Target, chloroplastic 6,7-dimethyl-8-ribityllumazine synthase from Arabidopsis thaliana: VRHVTGSLIRGEGLRFAIVVARFNEVVTKLLLEGAIETFKKYSVREEDIEVIWVPGSFEIGVVAQNLGKSGKFHAVLCIGAVIRGDTTHYDAVANSAASGVLSASINSGVPCIFGVLTCEDMDQALNRSGGKAGNKGAETALTALEMASLFEHHLK

Starting design, a 92-residue minibinder: SDDEERRRLLLAAFVLHQILSVFDDNPDDPDLAESIVRAIKDVAPDAFGGVSPSDVERRVRDAADDMRDPDRRRRARDDLRDLLRRVERRAR

Here is the predicted structure of the unmutated complex.
């Protein structure tokens, strides 16, 4: 049985795009900060990280697909926050974001990582963005590093 | 083309892993799982290379239906994990 592990993940030479939604910006800024902090910890250079702000989670998929197809990035992070109490269309927004990001991966051939928080309330969202439950943005960056490294180093 | 096939299979495994992660993060939201299955069906099963397109579609749809039933959610996850393992084996 072959195991693919991130035990030798080094971010040098890897380029990442981060698509981040302005909706619930208090939360998404924290997620973005966690993602960037993680990339720096693993030696990704600041000039190799490109941050693209979009209005909301609806827009993430289309932008991620375009970035993946550009040939410029080894992976695309998709960061957003959808909180049930903040929108009358919570299920539609969350479902559209998830399907858009997964479709972007398939259509672009580049890993597009779903890092959109879908939470019941603000307290839950804050706990997942640097609070007691960790930082989803940091988790998303770790996944991006692992997938980018796998595709770059083990498939070529 | 062997490298292209392996890349497609690893991307399929990645997508399945993301679906499982969404289920784990949102255990009480079966509509989200169903929407993801629907999106994958629409993008085409070429990403799941080597597995019959209708067979993959059926397995993912069955898992999504089972996720709607609290008594069947463990089975749904097990079925998706089994599909993931099959895709990973073919990627070797």
């Amino acid at each position: 049985v072959r195991h693919v592990t991130g035990s030798l993940i080094r971010g040098e030479g890897l380029r990442f795009a981060i698509v981040v939604a302005r909706f619930n910006e208090v939360v998404t800024k924290l997620l973005l900060e966690g993602a960037i902090e993680t990339f720096k910890k693993y030696s990704v250079r600041e000039e190799d990280i490109e941050v693209i702000w979009v209005p909301g989670s609806f827009e993430i998929g289309v932008v991620a697909q375009n970035l993946g197809k550009s040939g410029k990035f080894h992976a695309v992070l998709c960061i957003g926050a959808v909180i049930r109490g903040d929108t009358t269309h919570y299920d539609a927004v969350a479902n559209s974001a998830a399907s858009g990001v997964l479709s972007a991966s398939i259509n672009s051939g580049v890993p597009c990582i779903f890092g959109v928080l879908t939470c019941e309330d603000m307290d839950q969202a804050l706990n997942r963005s640097g609070g007691k439950a960790g930082n989803k943005g940091a988790e998303t960056a770790l996944t991006a590093l692992e997938m980018a490294s796998l595709f770059e180093h083990h498939l070529k | 083309s062997d490298d292209e096939e392996r890349r497609r299979l690893l991307l399929a495994a990645f997508v399945l892993h993301q679906i499982l992660s969404v289920f784990d993060d949102n255990p009480d939201d079966p509509d989200l799982a169903e929407s993801i299955v629907r999106a994958i069906k629409d993008v085409a099963p070429d990403a799941f290379g080597g597995v019959s397109p209708s067979d993959v579609e059926r397995r993912v749809r069955d898992a999504a239906d089972d996720m709607r039933d609290p008594d069947r959610r463990r089975r749904a996850r097990d079925d998706l994990r089994d599909l993931l393992r099959r895709v990973e084996r073919r990627a070797r």

The site is a largely hydrophobic surface formed by target helix residues Leu102, Ile106, Met147 and Phe151 and the strand from Cys112 to Phe114, with polar residues such as Asp91, Asn95, Thr118 and Lys136 around it. The binder's first helix runs from target Leu155 to Lys136, while its second lies along the target helix bearing Asn95 and Ile106. All structures and binding outcomes here are computed predictions, with no experimental measurement behind them.

Each mutant is made from the incumbent, meaning the best design so far, and all changes are to the binder.

## Mutant 1: Arg7Trp + Ile36Ser

Arg7, in the first helix, hydrogen-bonds to the backbone of target Gly109 and rests against Phe151. Ile36, in the second, contacts target Ala98 and Leu102. The binder with both changes is predicted to be a far weaker hit than the starting design, which stays.

No reliable bound arrangement emerges. Tryptophan may be unable to reproduce arginine's hydrogen bond, and serine offers little hydrophobic surface, so either could be responsible.

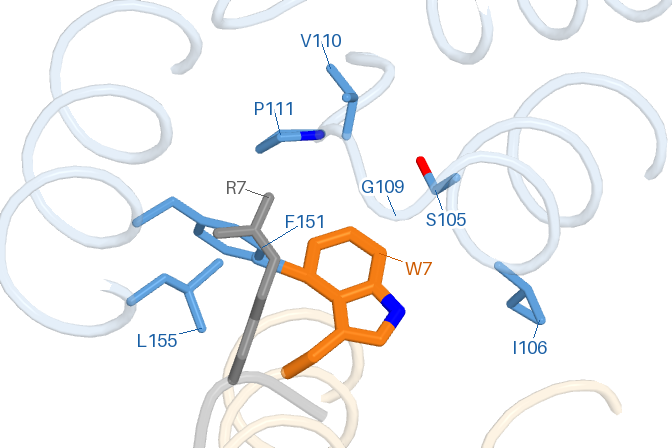
Arg7Trp, with the old side chain in gray, the new one in orange and target residues including Gly109, Phe151 and Leu155 in blue. In every panel, a dashed line is a polar contact in that particular model; the text follows the consensus of the predictions, so the two can differ.

## Mutant 2: Ile19Gly + Asp29Glu

Ile19, in the first helix, grazes target Leu102, and loop residue Asp29 sits near the like charge of target Asp91. This mutant's predicted engagement with the target likely remains steady, and the incumbent is kept.

Gly19 has no lasting contact, while Glu29 still puts an acid beside target Asp91. Trading away a marginal contact and preserving the repulsion plausibly changes little.

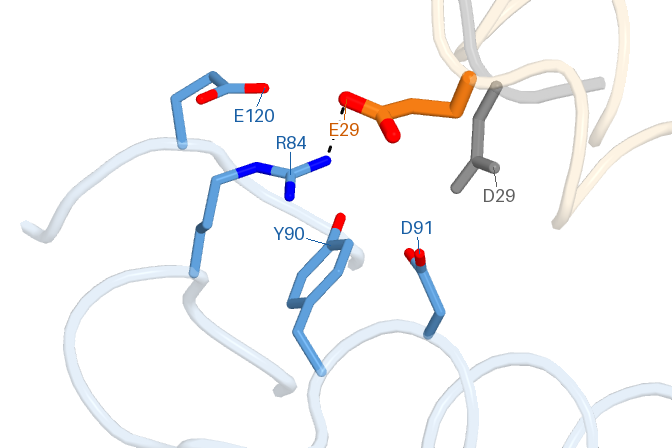
Asp29Glu with target Arg84, Tyr90, Asp91 and Glu120.

## Mutant 3: Leu11Pro + Leu32Arg

Leu11, in the first helix, nestles against target Ser105, Gly109 and Phe151. Leu32, in the second, touches target Asn95 and hydrogen-bonds to it through its own backbone. Given these changes, the model expects greatly diminished binding, so both are dropped.

The binder cannot be placed with confidence. Proline probably disrupts the helix, and arginine adds a long, charged side chain at a packing position, but their effects are not separated.

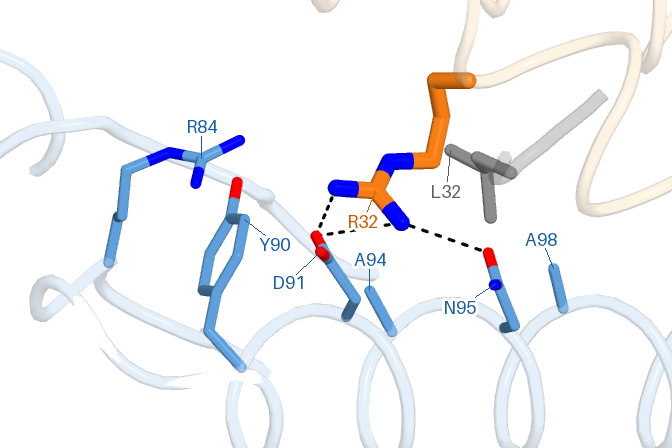
Leu32Arg with target residues including Asp91, Ala94 and Asn95.

## Mutant 4: Arg7Leu + Leu11Ile

Both original residues meet target Gly109 and Phe151. In the prediction, this mutant seems to bind less strongly than the incumbent, and it is set aside.

Leu7 contacts target Phe151 and Leu155 but loses the hydrogen bond, and Ile11 only brushes target Leu102 and Ile106. Isoleucine branches nearer the backbone than leucine, which may spoil the fit. A new hydrogen bond from binder Ser21 to target Lys136 apparently cannot make up for the pair.

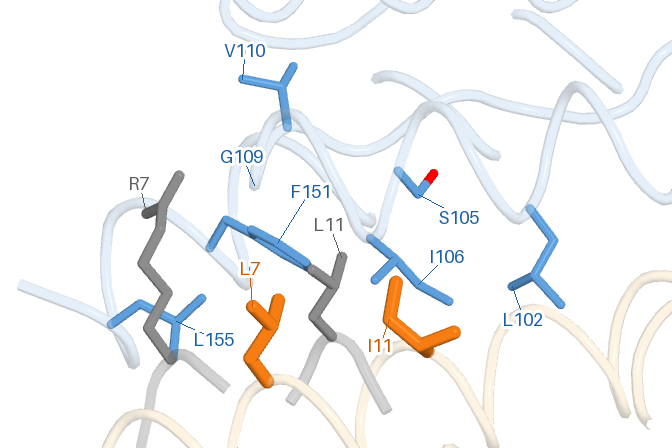
Leu11Ile and Arg7Leu with target residues including Ile106, Gly109 and Phe151.

## Mutant 5: Ser52Asp

Ser52 lies in a binder loop and has no consistent contact with the target. As modelled, the mutant probably binds better, and it becomes the incumbent.

Asp52 also stays clear of the target, although binder Phe14 gains a contact with target Thr143. An indirect effect on loop shape or charge is possible, but the contacts do not establish a cause.

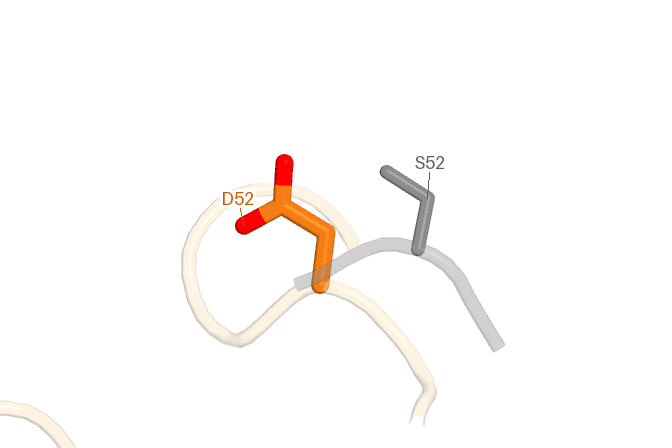
Ser52Asp, with the old binder laid onto the new pose and no target residue close enough to draw.

## Mutant 6: Asp31Gly + Glu34Gln

Neither of these second-helix acids touches the target steadily in the incumbent. For predicted binding, the pair is harmful, and it is not kept.

The new residues make no steady contacts either. Elsewhere the binder gains packing with target Leu150, Cys112 and Thr118 and loses some with Pro111, Thr143 and Ser99. That suggests a shift in seating, without clearly explaining the decline.

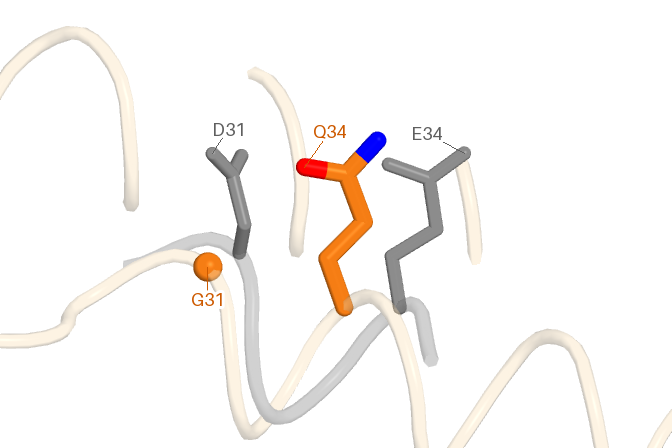
Asp31Gly and Glu34Gln, with no target residue near enough to show.

## Mutant 7: Asp3Leu

Asp3, near the start of the first helix, makes only glancing contact with target Leu155. The binder with Asp3Leu is predicted to be a comparable hit to the incumbent, which stays.

Leu3 lies against target Leu155 and Lys156, but binder Arg6 loses its own contact with Leu155. One interaction may simply replace another.

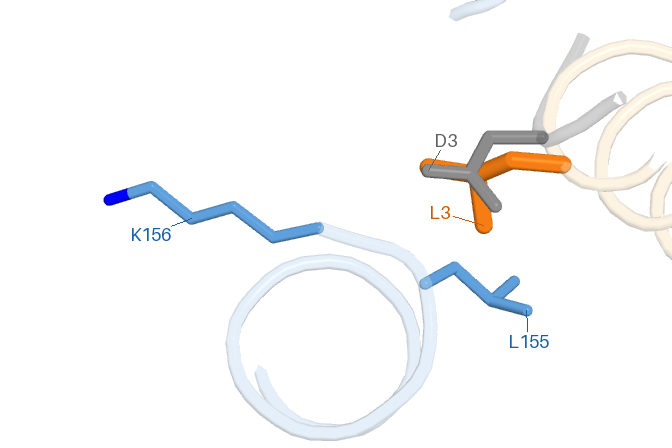
Asp3Leu with target Leu155 and Lys156.

## Mutant 8: Val15Trp + Ile36His

Val15, in the first helix, sits against target Leu102 and Ile106, while Ile36 now meets target Asn95 and Ala98. The mutant's computed engagement likely fades sharply, and it is discarded.

The model finds no convincing complex. Two aromatic rings may be too bulky where compact aliphatic side chains face the target helix, though neither change is tested alone.

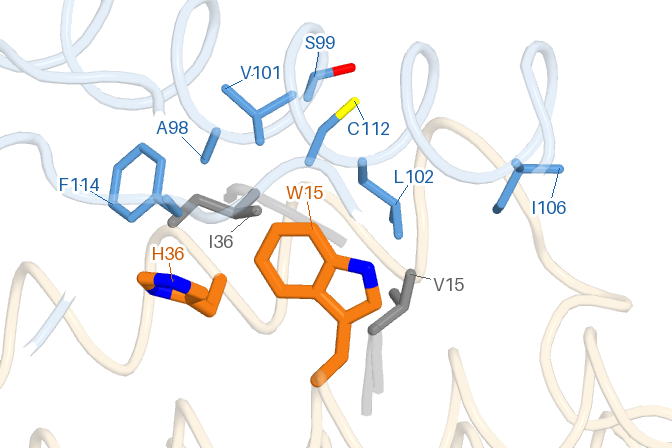
Val15Trp and Ile36His with target residues including Ala98, Leu102 and Ile106.

## Mutant 9: Phe14Leu + Asp31Gly

Phe14, in the first helix, contacts target Ile113, Thr143 and Met147, whereas Asp31 has no regular partner. Given this pair, the model expects improved binding, and both changes join Ser52Asp in the incumbent.

Leu14 fits against target Pro111, Ile113 and Met147, and Gly31 remains out of contact. Binder Leu10 gains packing with target Leu150, as does binder Gln18 with target Phe114. The smaller leucine may let the helix settle more snugly. Asp31Gly has now appeared in both a losing and a winning pair, and its contribution is unresolved.

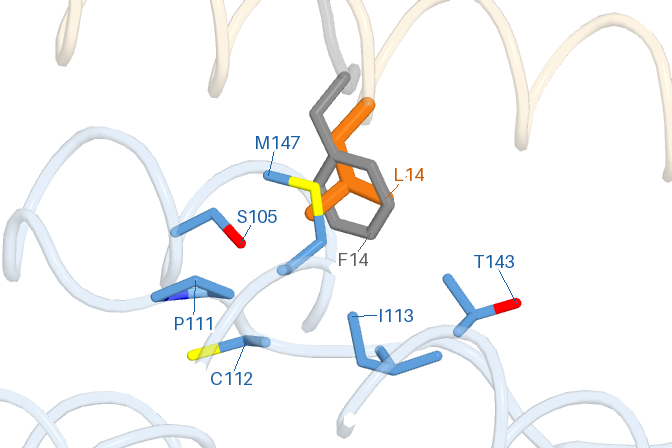
Phe14Leu with target residues including Pro111, Ile113, Thr143 and Met147.

## Mutant 10: Ile19Leu

In this incumbent, Ile19 rests on target Leu102. The modelled mutant seems to bind much less strongly, so isoleucine stays.

Leu19 loses that contact. The binder also loses packing from Leu11 to target Pro111 and from Ile40 to target Ser99, while its Val43 reaches target Ile106. Glycine at position 19 was tolerated in mutant 2, in an earlier background, so the lost Leu102 contact may not be the whole story. Leucine's different shape could instead disturb how the two helices sit together.

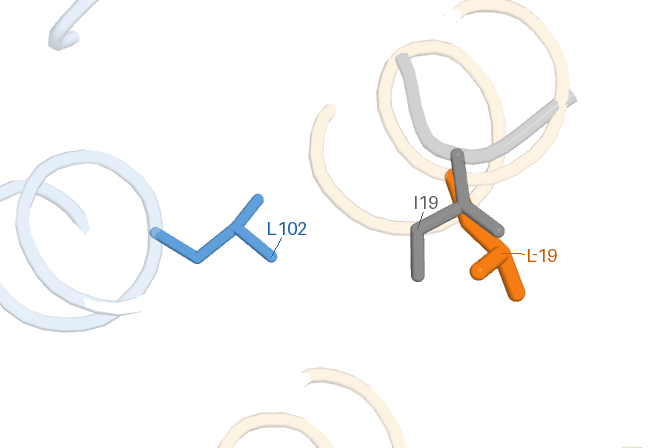
Ile19Leu with target Leu102.

## Mutant 11: Asn26Ala

Asn26, in the loop after the first helix, hydrogen-bonds to target Thr118. By the prediction, the mutant probably binds far worse, and it is rejected.

Ala26 merely skims Thr118, and its methyl group cannot form a hydrogen bond. Because this is a single change, it is good evidence that the polar link helps hold this end of the binder.

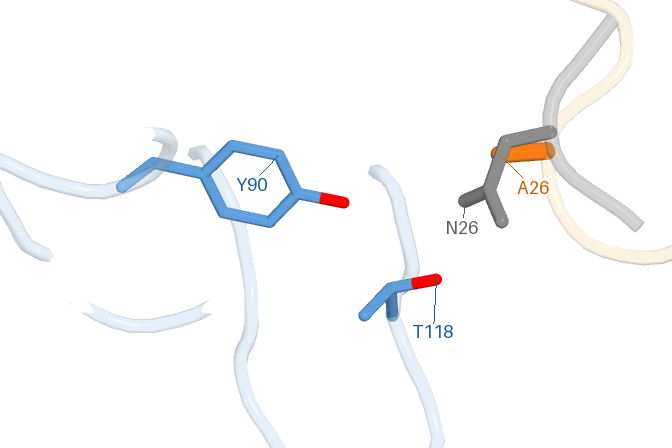
Asn26Ala with target Tyr90 and Thr118.

## Mutant 12: Leu32Ser + Ile40Val

Along the second helix, Leu32 now touches target Ala94, and Ile40 meets target Ser99 and Leu102. The pair is harmful to computed binding, leaving the incumbent in place.

Ser32 has no stable contact, Val40 keeps both partners, and binder Ala44 picks up target Ser103. Lost hydrophobic packing at position 32 is a plausible cause, although the shorter valine may also contribute.

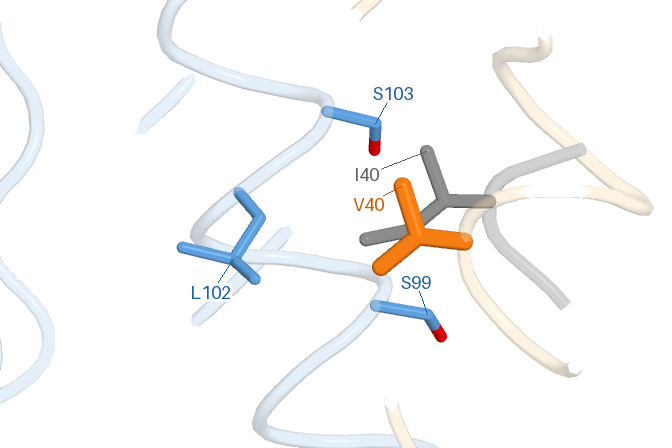
Ile40Val with target Ser99, Leu102 and Ser103.

## Mutant 13: Val22Ala + Asp46Asn

Val22, in the first helix, leans on target Phe114, while loop residue Asp46 has no steady partner. The binder with these changes is predicted to be a much weaker hit than the incumbent, and neither is retained.

Neither new residue holds a contact. Farther along the helix, binder Arg6 swaps target Leu155 for His154, binder Arg7 leaves target Phe151, and binder Leu11 swaps target Gly109 for Ile106. Alanine is probably too short to reach Phe114, which could let the helix shift, but Asp46Asn cannot be excluded.

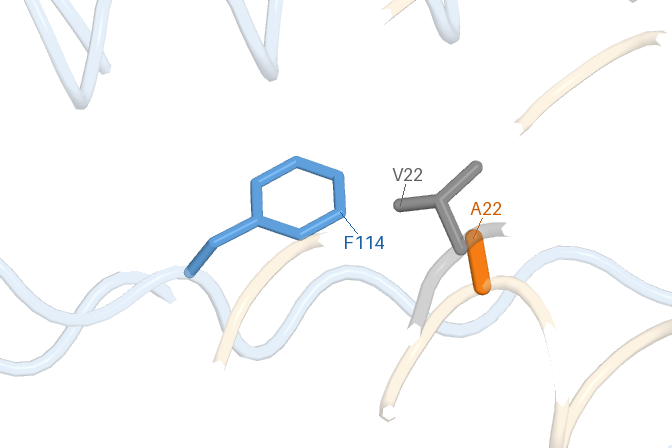
Val22Ala with target Phe114.

## Mutant 14: Ala12Gly + Ala44Leu

Ala12, in the first helix, lightly touches target Ile106, and loop residue Ala44 just reaches target Ser103. The mutant's modelled engagement likely fades, so both alanines remain.

Both faint contacts disappear. Glycine tends to destabilize helices, and leucine may not fit the space that alanine occupies. Either could account for the loss.

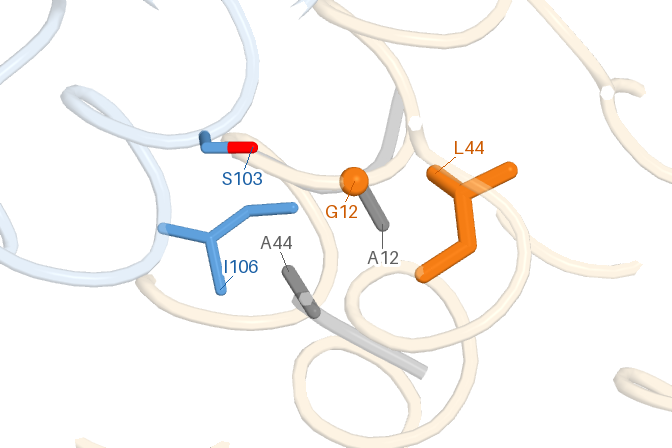
Ala12Gly and Ala44Leu with target Ser103 and Ile106.

## Mutant 15: Leu10His + Glu34Gln

Leu10, in the first helix, lies against target Leu150, Phe151 and Leu155, while Glu34 makes no sustained contact. Given these changes, the model expects improved binding, and the mutant becomes the incumbent.

His10 keeps the same partners, Gln34 stays off the target, and binder Arg7 gains a hydrogen bond to the backbone of target Leu155. Histidine's flat, partly polar ring may suit this end of the hydrophobic patch. Glu34Gln was also in unfavorable mutant 6, but neither change is isolated, so the credit belongs to the pair.

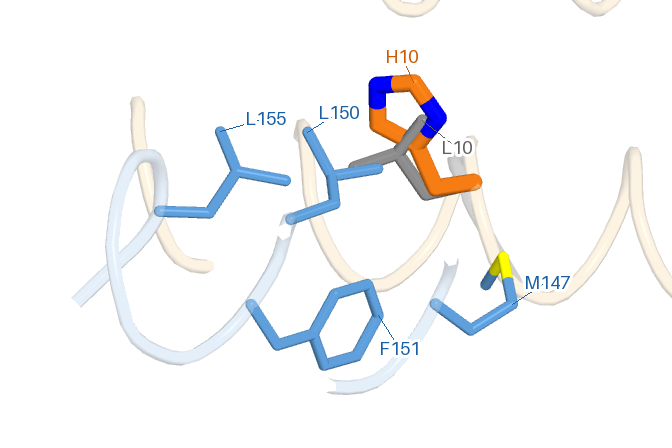
Leu10His with target Met147, Leu150, Phe151 and Leu155.

## Mutant 16: Arg7Leu + Asn26Leu

Arg7 contacts target Phe151 and Leu155 and hydrogen-bonds to the latter's backbone. Asn26 supplies the hydrogen bond to target Thr118. In the computation, this mutant seems to bind far less strongly than the incumbent, and it is dropped.

No dependable binding geometry is found. Leucine side chains can make neither hydrogen bond, so both ends of the first helix may lose their anchors, consistent with mutants 4 and 11.

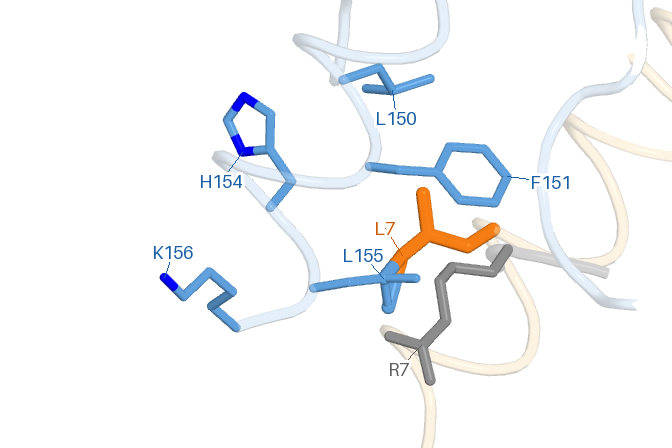
Arg7Leu with target residues including Phe151, His154 and Leu155.

## Mutant 17: Ser35Gly + Arg38Gly

In the second helix, Ser35 grazes target Asn95 and Arg38 has no persistent contact. As modelled, the mutant probably binds worse, and the incumbent stands.

Gly35 still brushes Asn95, and Gly38 remains out of contact. Elsewhere, binder Ile19 leaves target Leu102, binder Ile40 leaves target Ser99, and the backbone of binder Ile36 loses its hydrogen bond to target Asn95. Two glycines about a turn apart may loosen the helix that supports these interactions.

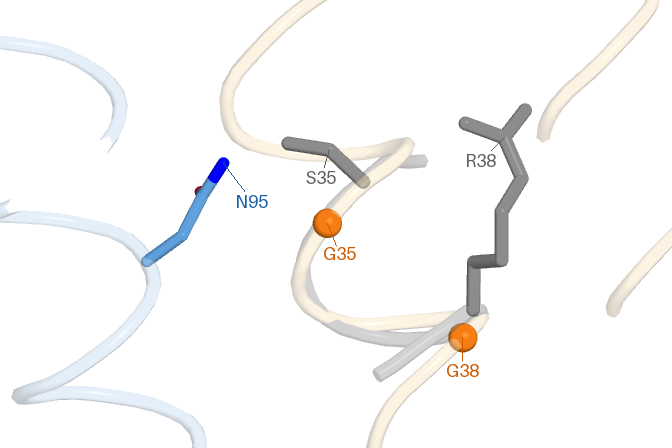
Ser35Gly and Arg38Gly with target Asn95.

## The resulting design

The best design carries Leu10His + Phe14Leu + Asp31Gly + Glu34Gln + Ser52Asp. It is predicted to bind far better than the starting design, with a confidently modelled interface.

Its sequence is: SDDEERRRLHLAALVLHQILSVFDDNPDDPGLAQSIVRAIKDVAPDAFGGVDPSDVERRVRDAADDMRDPDRRRRARDDLRDLLRRVERRAR

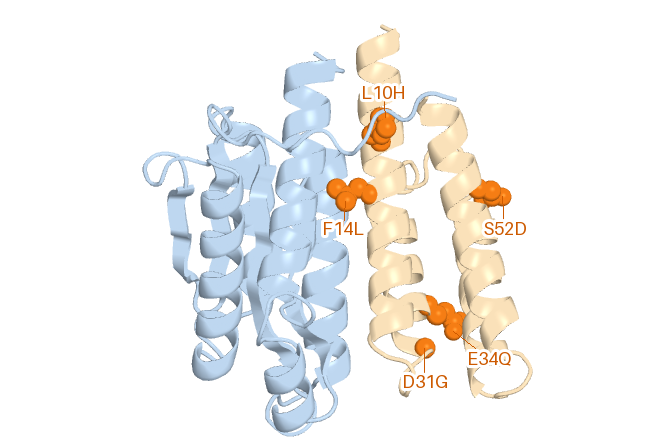
The whole final complex, with the target in pale blue, the binder in pale orange and side chains that differ from the start as orange spheres.

The predictions favor a first helix with a face of medium-sized aliphatic side chains: Leu11 against target Pro111 and Phe151, Leu14 against target Ile113 and Met147, Val15 and Ile19 against target Leu102, and Val22 against target Phe114. Histidine suits binder position 10, beside target Leu150 and Phe151. On the second helix, Leu32, Ile36 and Ile40 cover the target from Ala94 to Leu102.

They also favor polar anchors around that face, above all Asn26 to target Thr118, along with Arg7 to the target backbone. Binder Gln18 hydrogen-bonds to the backbone of target Phe114, and binder Ser21 and Asp25 engage target Lys136, though these positions were never varied. Binder Asp29 forms a salt bridge with target Arg84 but remains near the like charge of target Asp91.

The predictions argue against replacing the anchors at 7 and 26 with hydrophobic residues, and against assuming that leucine and isoleucine are interchangeable. On the evidence of paired changes, they also disfavor bulky rings at 15 and 36, small side chains at 22, 32 and 36, proline at 11, and glycine at 12, 35 and 38.